# Editing a nanobody against a carboxymuconolactone decarboxylase family protein

The target is a carboxymuconolactone decarboxylase family protein from Pseudomonadota: MTIAEDNWNLIKKFTNLTLEDIEKQFVQIFPDLANKIIDDIYGSAYRRKHISMKTRHLITIGIISAMGGCENQLQFQLKAALSLGITPEEIREAFIQVAVFAGNARAINSATIFHSILTEEKINND

Starting nanobody (VHH), numbered sequentially along the chain: QVQLVESGGGLVQVGGSLRLSCVVSGSIFNIFNMGWYRQAPGKRREMVADITMSGYPEYAGSVKGRFTISRDNAKKTSYLQMNNVKPEDTGVYYCRLISDGEYWGQGTQVTVSS

Folding the sequences together gives this model.
Amino acid sequence: MTIAEDNWNLIKKFTNLTLEDIEKQFVQIFPDLANKIIDDIYGSAYRRKHISMKTRHLITIGIISAMGGCENQLQFQLKAALSLGITPEEIREAFIQVAVFAGNARAINSATIFHSILTEEKINND
Amino acid sequence: QVQLVESGGGLVQVGGSLRLSCVVSGSIFNIFNMGWYRQAPGKRREMVADITMSGYPEYAGSVKGRFTISRDNAKKTSYLQMNNVKPEDTGVYYCRLISDGEYWGQGTQVTVSS
């Protein structure tokens, strides 16, 4: 099953994974559901222009953080936020909103996941 | 410790070209975004260009069509190709890195002479 070129061109902004990686790691798990998800997100929601893509993605971070129980998706979406050019400080502001409106426990769990990503996936160029 | 080292600044004639480079050293998160800001005497530091980890650039309106930002992720390096330079482009150019935090270079002077 092949991801449509227009959707792939948008997906590339969210990840450094290759098309092959996306096919193997996501699409092959459940192709019909994966295609629906890709169409809903990259074929629809993230093509809307009344707010910027970065603003829309901060809302996504807030929603997923507040829900809890979506840790794999939260990790993916936090990395996607950084790939879109959202700063760590802006991401932490989304956690502040979560703390106030969804509770400190949800916020600190999200911040902990974010901290782990930033500290465990470093590269060195020496 | 994370360090950003700019190079390529100097004197350039109006209408000429110059290429700036910024090399990142030290341990950073494996998703990092890079950019260039500039500051003219008596003015605020302003964004010139940004480029995401995936290679998607954004430009200030004043440089769009004249400047090109690019990056080499393997070398943790960004480049700013400055074409058709104008006197208004004179200033100190700073490399910016957004990774696990925000990092700045010490700046490189660009002077556009008529």

All structures and binding outcomes here are computed predictions, not measurements.

## Trial 1: Gly101→Ser

Gly101→Ser, in the binder's CDR3, comes out behind the starting design in the prediction. The glycine only grazes the target's Pro88, and with serine the model finds no reliable binding arrangement. Glycine can adopt backbone shapes that other residues resist, which may matter in this loop. Gly101 stays.

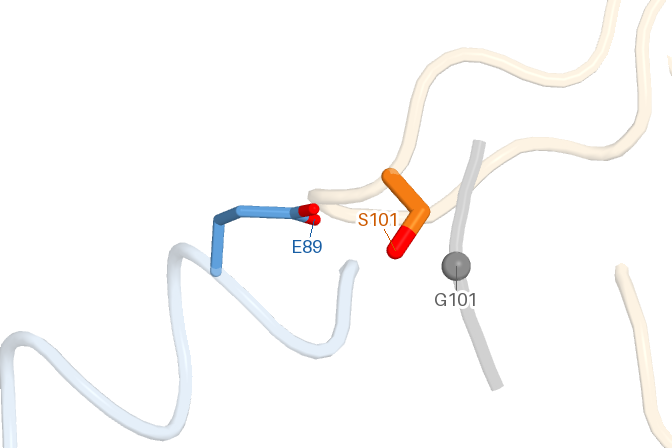
Gly101→Ser near the target's Glu89, with the variant overlaid on the earlier pose (old side chain gray, new one orange, target residues blue). Here and below, any dashes link polar atoms that lie close in one sampled model; the text goes by what most predictions agree on, which may be fewer bonds.

## Trial 2: Tyr56→Asp

In CDR2, Tyr56→Asp is predicted to be strongly beneficial. The tyrosine rests against the target's Lys13, a helix residue. Aspartate keeps that contact and adds a salt bridge, so charge pairing is a plausible source of the gain.

The whole binder also shifts. Its Phe32 now meets the target's Leu82, while its Asn33 hydrogen-bonds to the backbone of Ser83 and lies against Gly85. The binder's Phe29 leaves Leu82, and its Val24 and Ile28 lose backbone hydrogen bonds to the target's Asn125 and Ile123, respectively. The benefit may owe as much to this new seating as to the salt bridge. This variant becomes the best design so far.

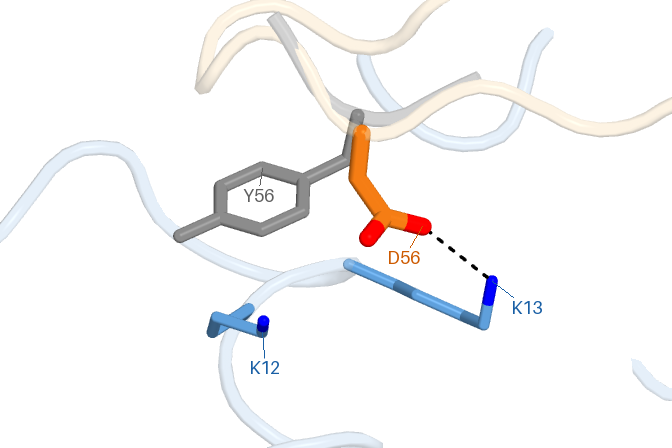
Tyr56→Asp beside the target's Lys12 and Lys13, with the old binder overlaid on the new pose.

## Trial 3: Phe29→Ile

With Phe29→Ile in CDR1, the design comes out ahead in the prediction. Phenylalanine touches the target's Thr119, and isoleucine reaches both Thr119 and Glu121. Over in CDR2, the binder's Asp56 gains a contact with the target's Lys12. A smaller side chain may settle more easily against this fairly polar stretch than an aromatic ring does. Ile29 is carried forward along with Asp56.

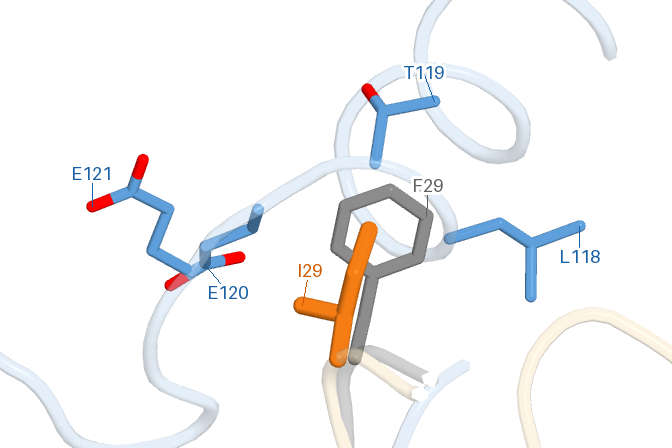
Phe29→Ile next to the target's Leu118, Thr119, Glu120 and Glu121.

## Trial 4: Asp50→Glu

The CDR2 edit Asp50→Glu is predicted to be neutral. Aspartate sits at the fringe of the target's Lys54 and Leu84, and the longer glutamate reaches far enough to form a salt bridge with Lys54. That brings no clear advantage, perhaps because the attraction is offset by the cost of shedding water and restraining flexible side chains. Asp50 is retained.

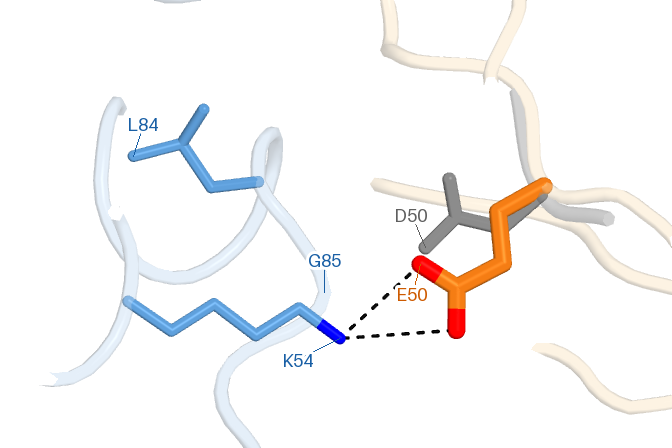
Asp50→Glu with the target's Lys54, Leu84 and Gly85.

## Trial 5: Arg96→Ala

Arg96→Ala, at the base of CDR3, falls far behind the best design so far in the prediction. The arginine donates a hydrogen bond to the backbone of the target's Gly85, in a loop, although it also brings its positive charge close to the target's Lys54. The alanine variant cannot be placed on the target with confidence. Relieving that repulsion apparently does not make up for removing most of a long, basic side chain, and the edit is dropped.

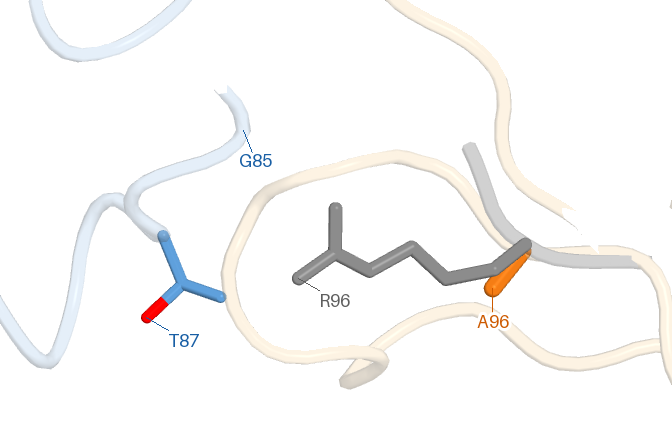
Arg96→Ala near the target's Gly85 and Thr87, with the variant superimposed on the earlier pose.

## Trial 6: Gly101→Phe

The prediction puts Gly101→Phe behind the best design so far. Despite its large ring, this CDR3 phenylalanine makes only the same marginal contact with the target's Pro88 that glycine does, so the contacts do not explain the loss. Since serine also fares worse here, the loop may depend on glycine's flexibility or its lack of a side chain. Gly101 remains.

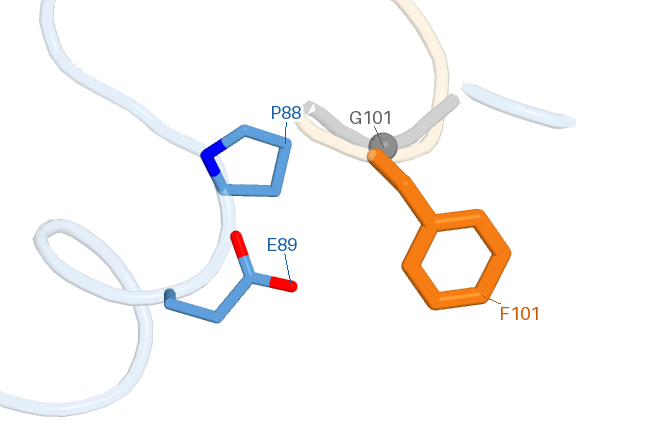
Gly101→Phe near the target's Pro88 and Glu89.

## Trial 7: Glu102→His

Glu102→His in CDR3 is predicted to be strongly deleterious. Glutamate lies against Thr87 in the target's loop, whereas histidine leaves the model without a trustworthy pose. The edit removes a negative charge and replaces a flexible chain with a ring, and this trial cannot separate those effects. The binder keeps Glu102.

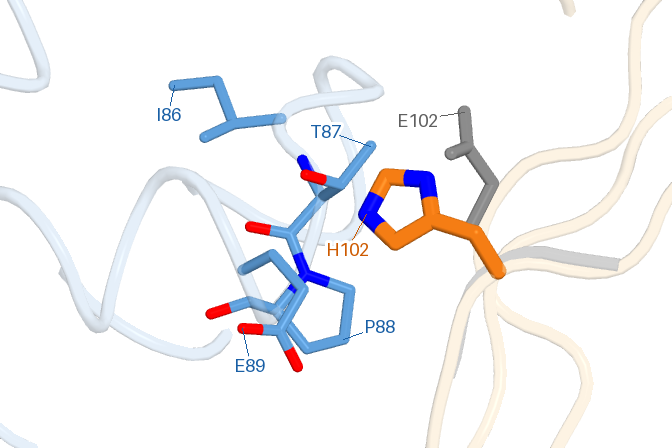
Glu102→His beside the target's Ile86, Thr87, Pro88 and Glu89, with the variant overlaid on the earlier pose.

## Trial 8: Pro57→Asn

Pro57→Asn, just after CDR2's Asp56, comes out behind in the prediction. Both proline and asparagine merely skim the target's Lys13, so there is no obvious contact to blame. Proline restricts the backbone, and it may help hold the neighboring aspartate toward the target's lysines. The edit is not adopted.

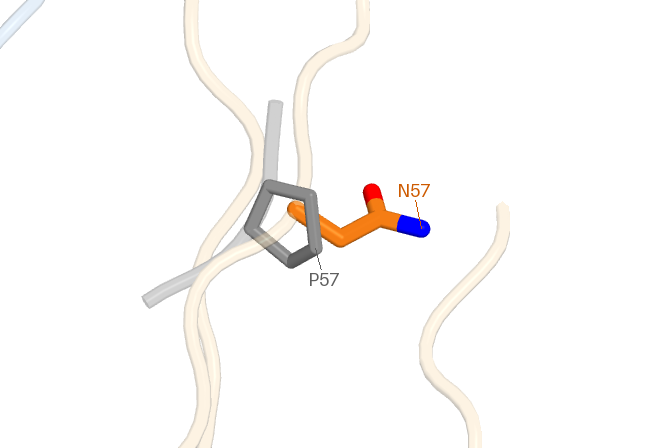
Pro57→Asn, with no target residue close enough to be drawn.

## Trial 9: Arg96→Lys

In CDR3, Arg96→Lys comes out level with the best design so far in the prediction. Lysine gives up the hydrogen bond to the target's Gly85 backbone, but it also avoids the close approach to the target's positive Lys54. It is left in light contact with Gly85 and Thr87.

The loss and the relief may cancel. Taken with the alanine result, this suggests that a long, basic side chain matters more than that particular hydrogen bond. Arg96 stays.

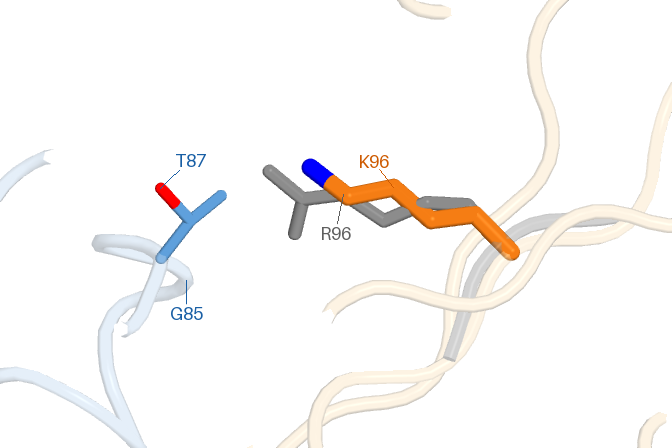
Arg96→Lys near the target's Gly85 and Thr87.

## Trial 10: Asp50→Leu

Asp50→Leu in CDR2 is predicted to be deleterious. In place of aspartate's faint contacts with the target's Lys54 and Leu84, leucine presses against Gly85, and the binder takes a different pose. Glutamate is tolerated here and leucine is less so, which hints that a negative charge near Lys54 is useful even without a direct salt bridge. Asp50 is kept.

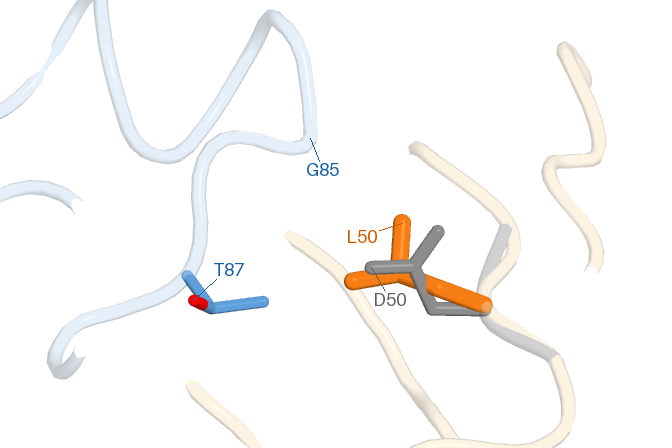
Asp50→Leu by the target's Gly85 and Thr87, with the old binder superimposed on the new pose.

## Trial 11: Asn33→Ile

With Asn33→Ile in CDR1, the design comes out far behind in the prediction. Asparagine hydrogen-bonds to the backbone of the target's Ser83, near the end of a helix, and touches Gly85 just beyond it. Isoleucine rests on Ser83 but has no polar side-chain group to make that bond.

The effects spread to CDR2. The binder's Thr52 loses contact with the target's Lys13 and Ser83, and its Met53 leaves Thr15, though its Ser54 gains a contact with Asn16. Asn33 thus seems to help position the adjacent loop, and it is retained.

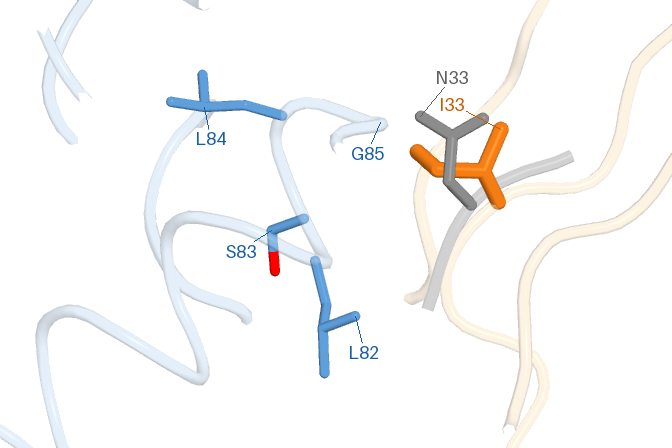
Asn33→Ile against the target's Leu82, Ser83, Leu84 and Gly85.

## Trial 12: Glu102→Asp

Shortening the CDR3 acid with Glu102→Asp is predicted to be highly deleterious. Glutamate's contact with the target's Thr87 disappears. Aspartate instead lies against the target's Leu118, and the two form a hydrogen bond between their backbones. Meanwhile, the binder's Ile29 loses Thr119, and its Arg96 loses both the bond to Gly85 and its proximity to Lys54.

Because the charge is unchanged, glutamate's length and shape probably matter, which would also fit the histidine result. Glu102 stays.

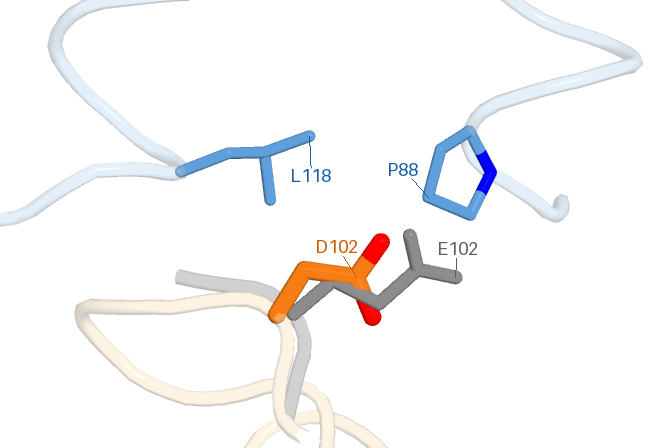
Glu102→Asp with the target's Pro88 and Leu118, showing the old binder overlaid on the new pose.

## Trial 13: Asn33→Val

Asn33→Val lands far behind the best design so far in the prediction. Like isoleucine, valine at this CDR1 position touches the target's Ser83 but loses the hydrogen bond to its backbone and the contact with Gly85. CDR2 loosens again: the binder's Thr52 leaves the target's Lys13, and its Met53 leaves Thr15 and Lys79. A smaller branched side chain does not help, so the missing polar group is a likelier cause than size alone. The edit is discarded.

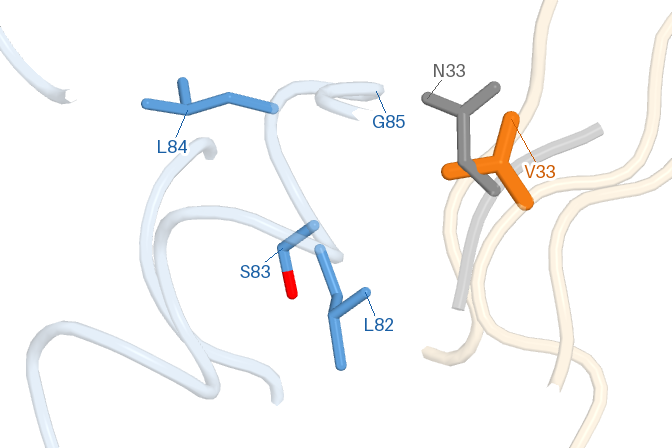
Asn33→Val beside the target's Leu82, Ser83, Leu84 and Gly85.

## Trial 14: Ser54→Gly

For Ser54→Gly in CDR2, the predicted effect is neutral. Serine hydrogen-bonds to the backbone of the target's Lys12, while glycine only brushes the nearby loop residues Thr15 and Asn16. Either that bond contributes little, or glycine's flexibility compensates for its loss. With nothing gained, Ser54 remains.

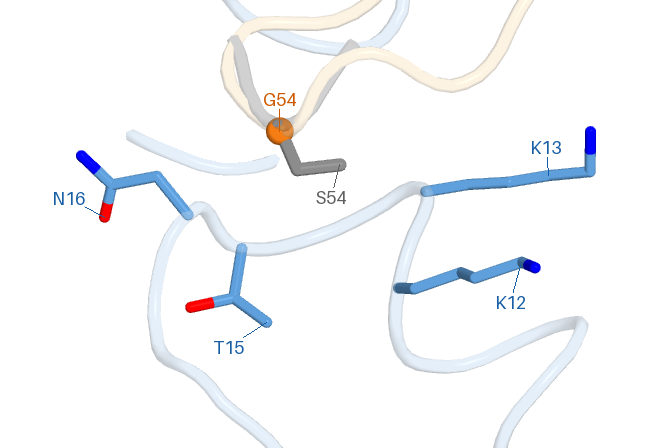
Ser54→Gly near the target's Lys12, Lys13, Thr15 and Asn16.

## Trial 15: Phe32→Leu

The CDR1 edit Phe32→Leu is predicted to be strongly deleterious. The phenylalanine ring sits against the target's Leu82 and Ile117, both hydrophobic helix residues. With leucine, no convincing complex emerges. Leucine is hydrophobic too, so the patch probably needs the reach and broad, flat surface of the ring. Phe32 is retained.

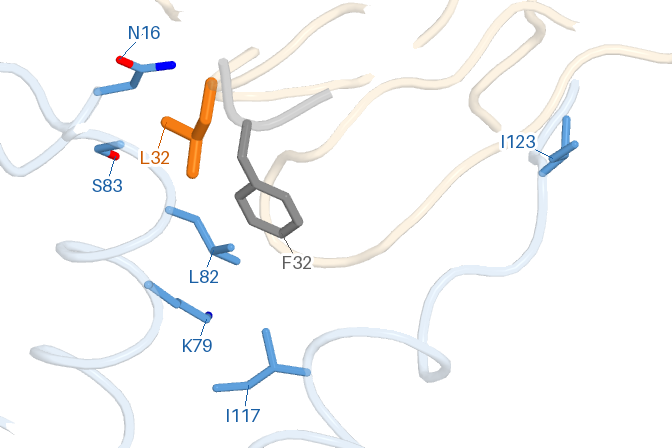
Phe32→Leu among the target's Asn16, Lys79, Leu82, Ser83, Ile117 and Ile123.

## Trial 16: Thr52→Phe

Thr52→Phe in CDR2 comes out ahead in the prediction. Threonine contacts the target's Lys13 and Ser83, whereas phenylalanine spans Lys13 and Leu84. A ring can cover both the hydrocarbon part of a lysine and a leucine side chain, which plausibly accounts for the gain.

The binder's Asp56 loses its salt bridge with Lys13. In the resulting model, however, it pairs with the target's Lys12, and the binder's Glu58 pairs with Lys13, so both lysines have acidic partners. Phe52 joins Ile29 and Asp56 in the best design so far.

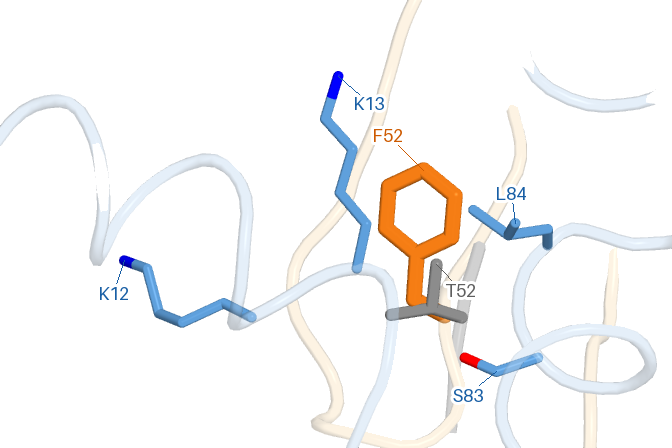
Thr52→Phe with the target's Lys12, Lys13, Ser83 and Leu84.

## Trial 17: Met53→Tyr

Met53→Tyr, also in CDR2, is predicted to be neutral. Methionine touches the target's Thr15, Asn16, Lys79 and Ser83, and its backbone hydrogen-bonds to Ser83. Tyrosine keeps that bond and the contacts with Asn16 and Ser83 but gives up Thr15 and Lys79. Elsewhere, the binder's Ile29 picks up the target's Lys122. The backbone bond does not require a particular side chain, which may explain the tolerance. Met53 stays.

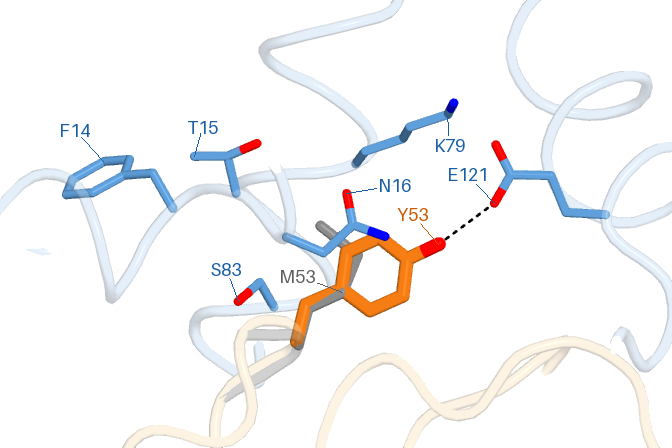
Met53→Tyr among the target's Phe14, Thr15, Asn16, Lys79, Ser83 and Glu121.

## Trial 18: Asn33→Glu

The prediction places the CDR1 edit Asn33→Glu behind the best design so far. Glutamate touches the target's Ser83 and Gly85 but does not hydrogen-bond to the Ser83 backbone, and the binder's Met53 loses contact with the target's Lys79.

Asparagine's amide can donate a hydrogen bond to a backbone carbonyl, which a charged carboxylate cannot do. Isoleucine and valine cannot either, so the common requirement appears to be a donor rather than polarity alone. Asn33 is kept.

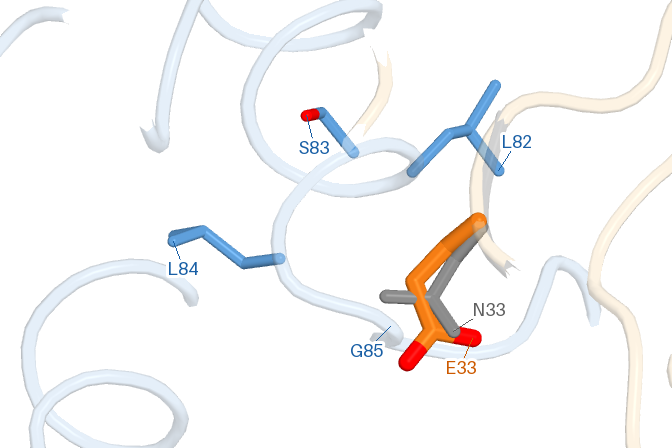
Asn33→Glu next to the target's Leu82, Ser83, Leu84 and Gly85.

## Trial 19: Ile29→Ser

Ile29→Ser in CDR1 comes out about even in the prediction. Isoleucine now rests only against the target's Glu121, and serine trades that contact for a hydrogen bond to the backbone of the target's Leu118. The position evidently need not be hydrophobic, so the earlier gain may have come largely from removing the bulky phenylalanine. Ile29 is retained.

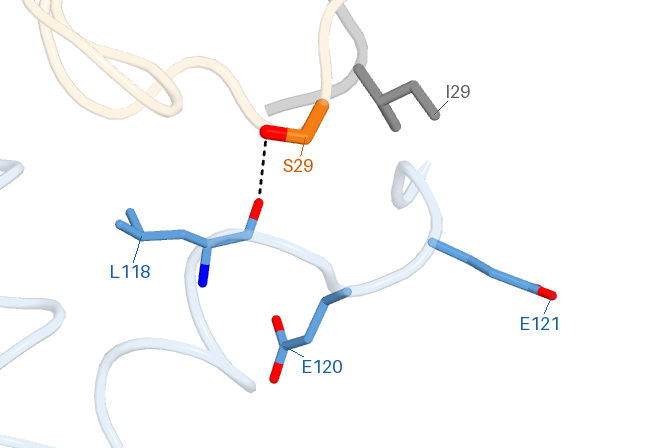
Ile29→Ser near the target's Leu118, Glu120 and Glu121.

## The final design

The best design overall carries Phe29→Ile, Thr52→Phe and Tyr56→Asp. It comes out far ahead of the starting nanobody in the prediction, and its interface is modeled with confidence.

Final sequence: QVQLVESGGGLVQVGGSLRLSCVVSGSIINIFNMGWYRQAPGKRREMVADIFMSGDPEYAGSVKGRFTISRDNAKKTSYLQMNNVKPEDTGVYYCRLISDGEYWGQGTQVTVSS

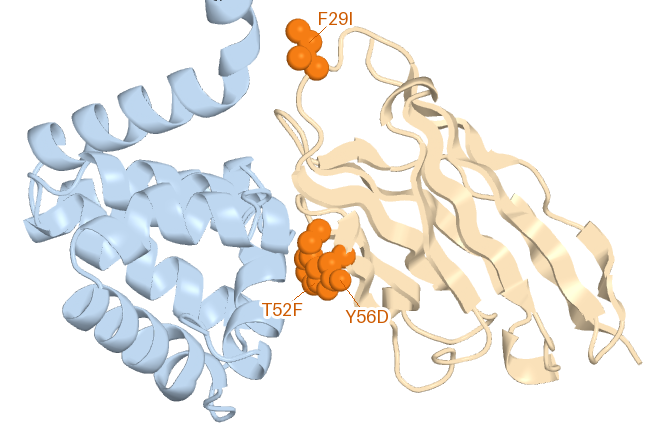
The whole final complex, with the target in pale blue, the binder in pale orange and the side chains that differ from the start as orange spheres.

## What this target wants from a binder

The predictions favor a binder centered on the target's Leu82 to Thr87, where a helix runs into a loop. In CDR1, they favor aromatic Phe32 against the target's Leu82 and Ile117, and Asn33 as a hydrogen-bond donor to the Ser83 backbone. Binder position 29 does better with isoleucine than with phenylalanine, and serine serves about equally well.

In CDR2, the models favor a ring at position 52 across the target's Lys13 and Leu84, and aspartate at 56 facing the Lys12 and Lys13 patch. Either acid works at binder position 50, near the target's Lys54. Positions 53 and 54 are more forgiving, accepting tyrosine and glycine, respectively.

In CDR3, the predictions favor a long, basic residue at 96 near the target's Gly85, and glutamate at 102 against Thr87. The binder's Ile98 also contacts the target's Leu82, Gly85 and Thr87, but its importance is untested.

The predictions argue against shrinking the binder's Phe32, truncating Arg96, removing the donor at 33, putting leucine at 50, or exchanging Glu102 even for aspartate. They also favor leaving Pro57 and Gly101 alone, since both hardly contact the target yet may shape the loops that do.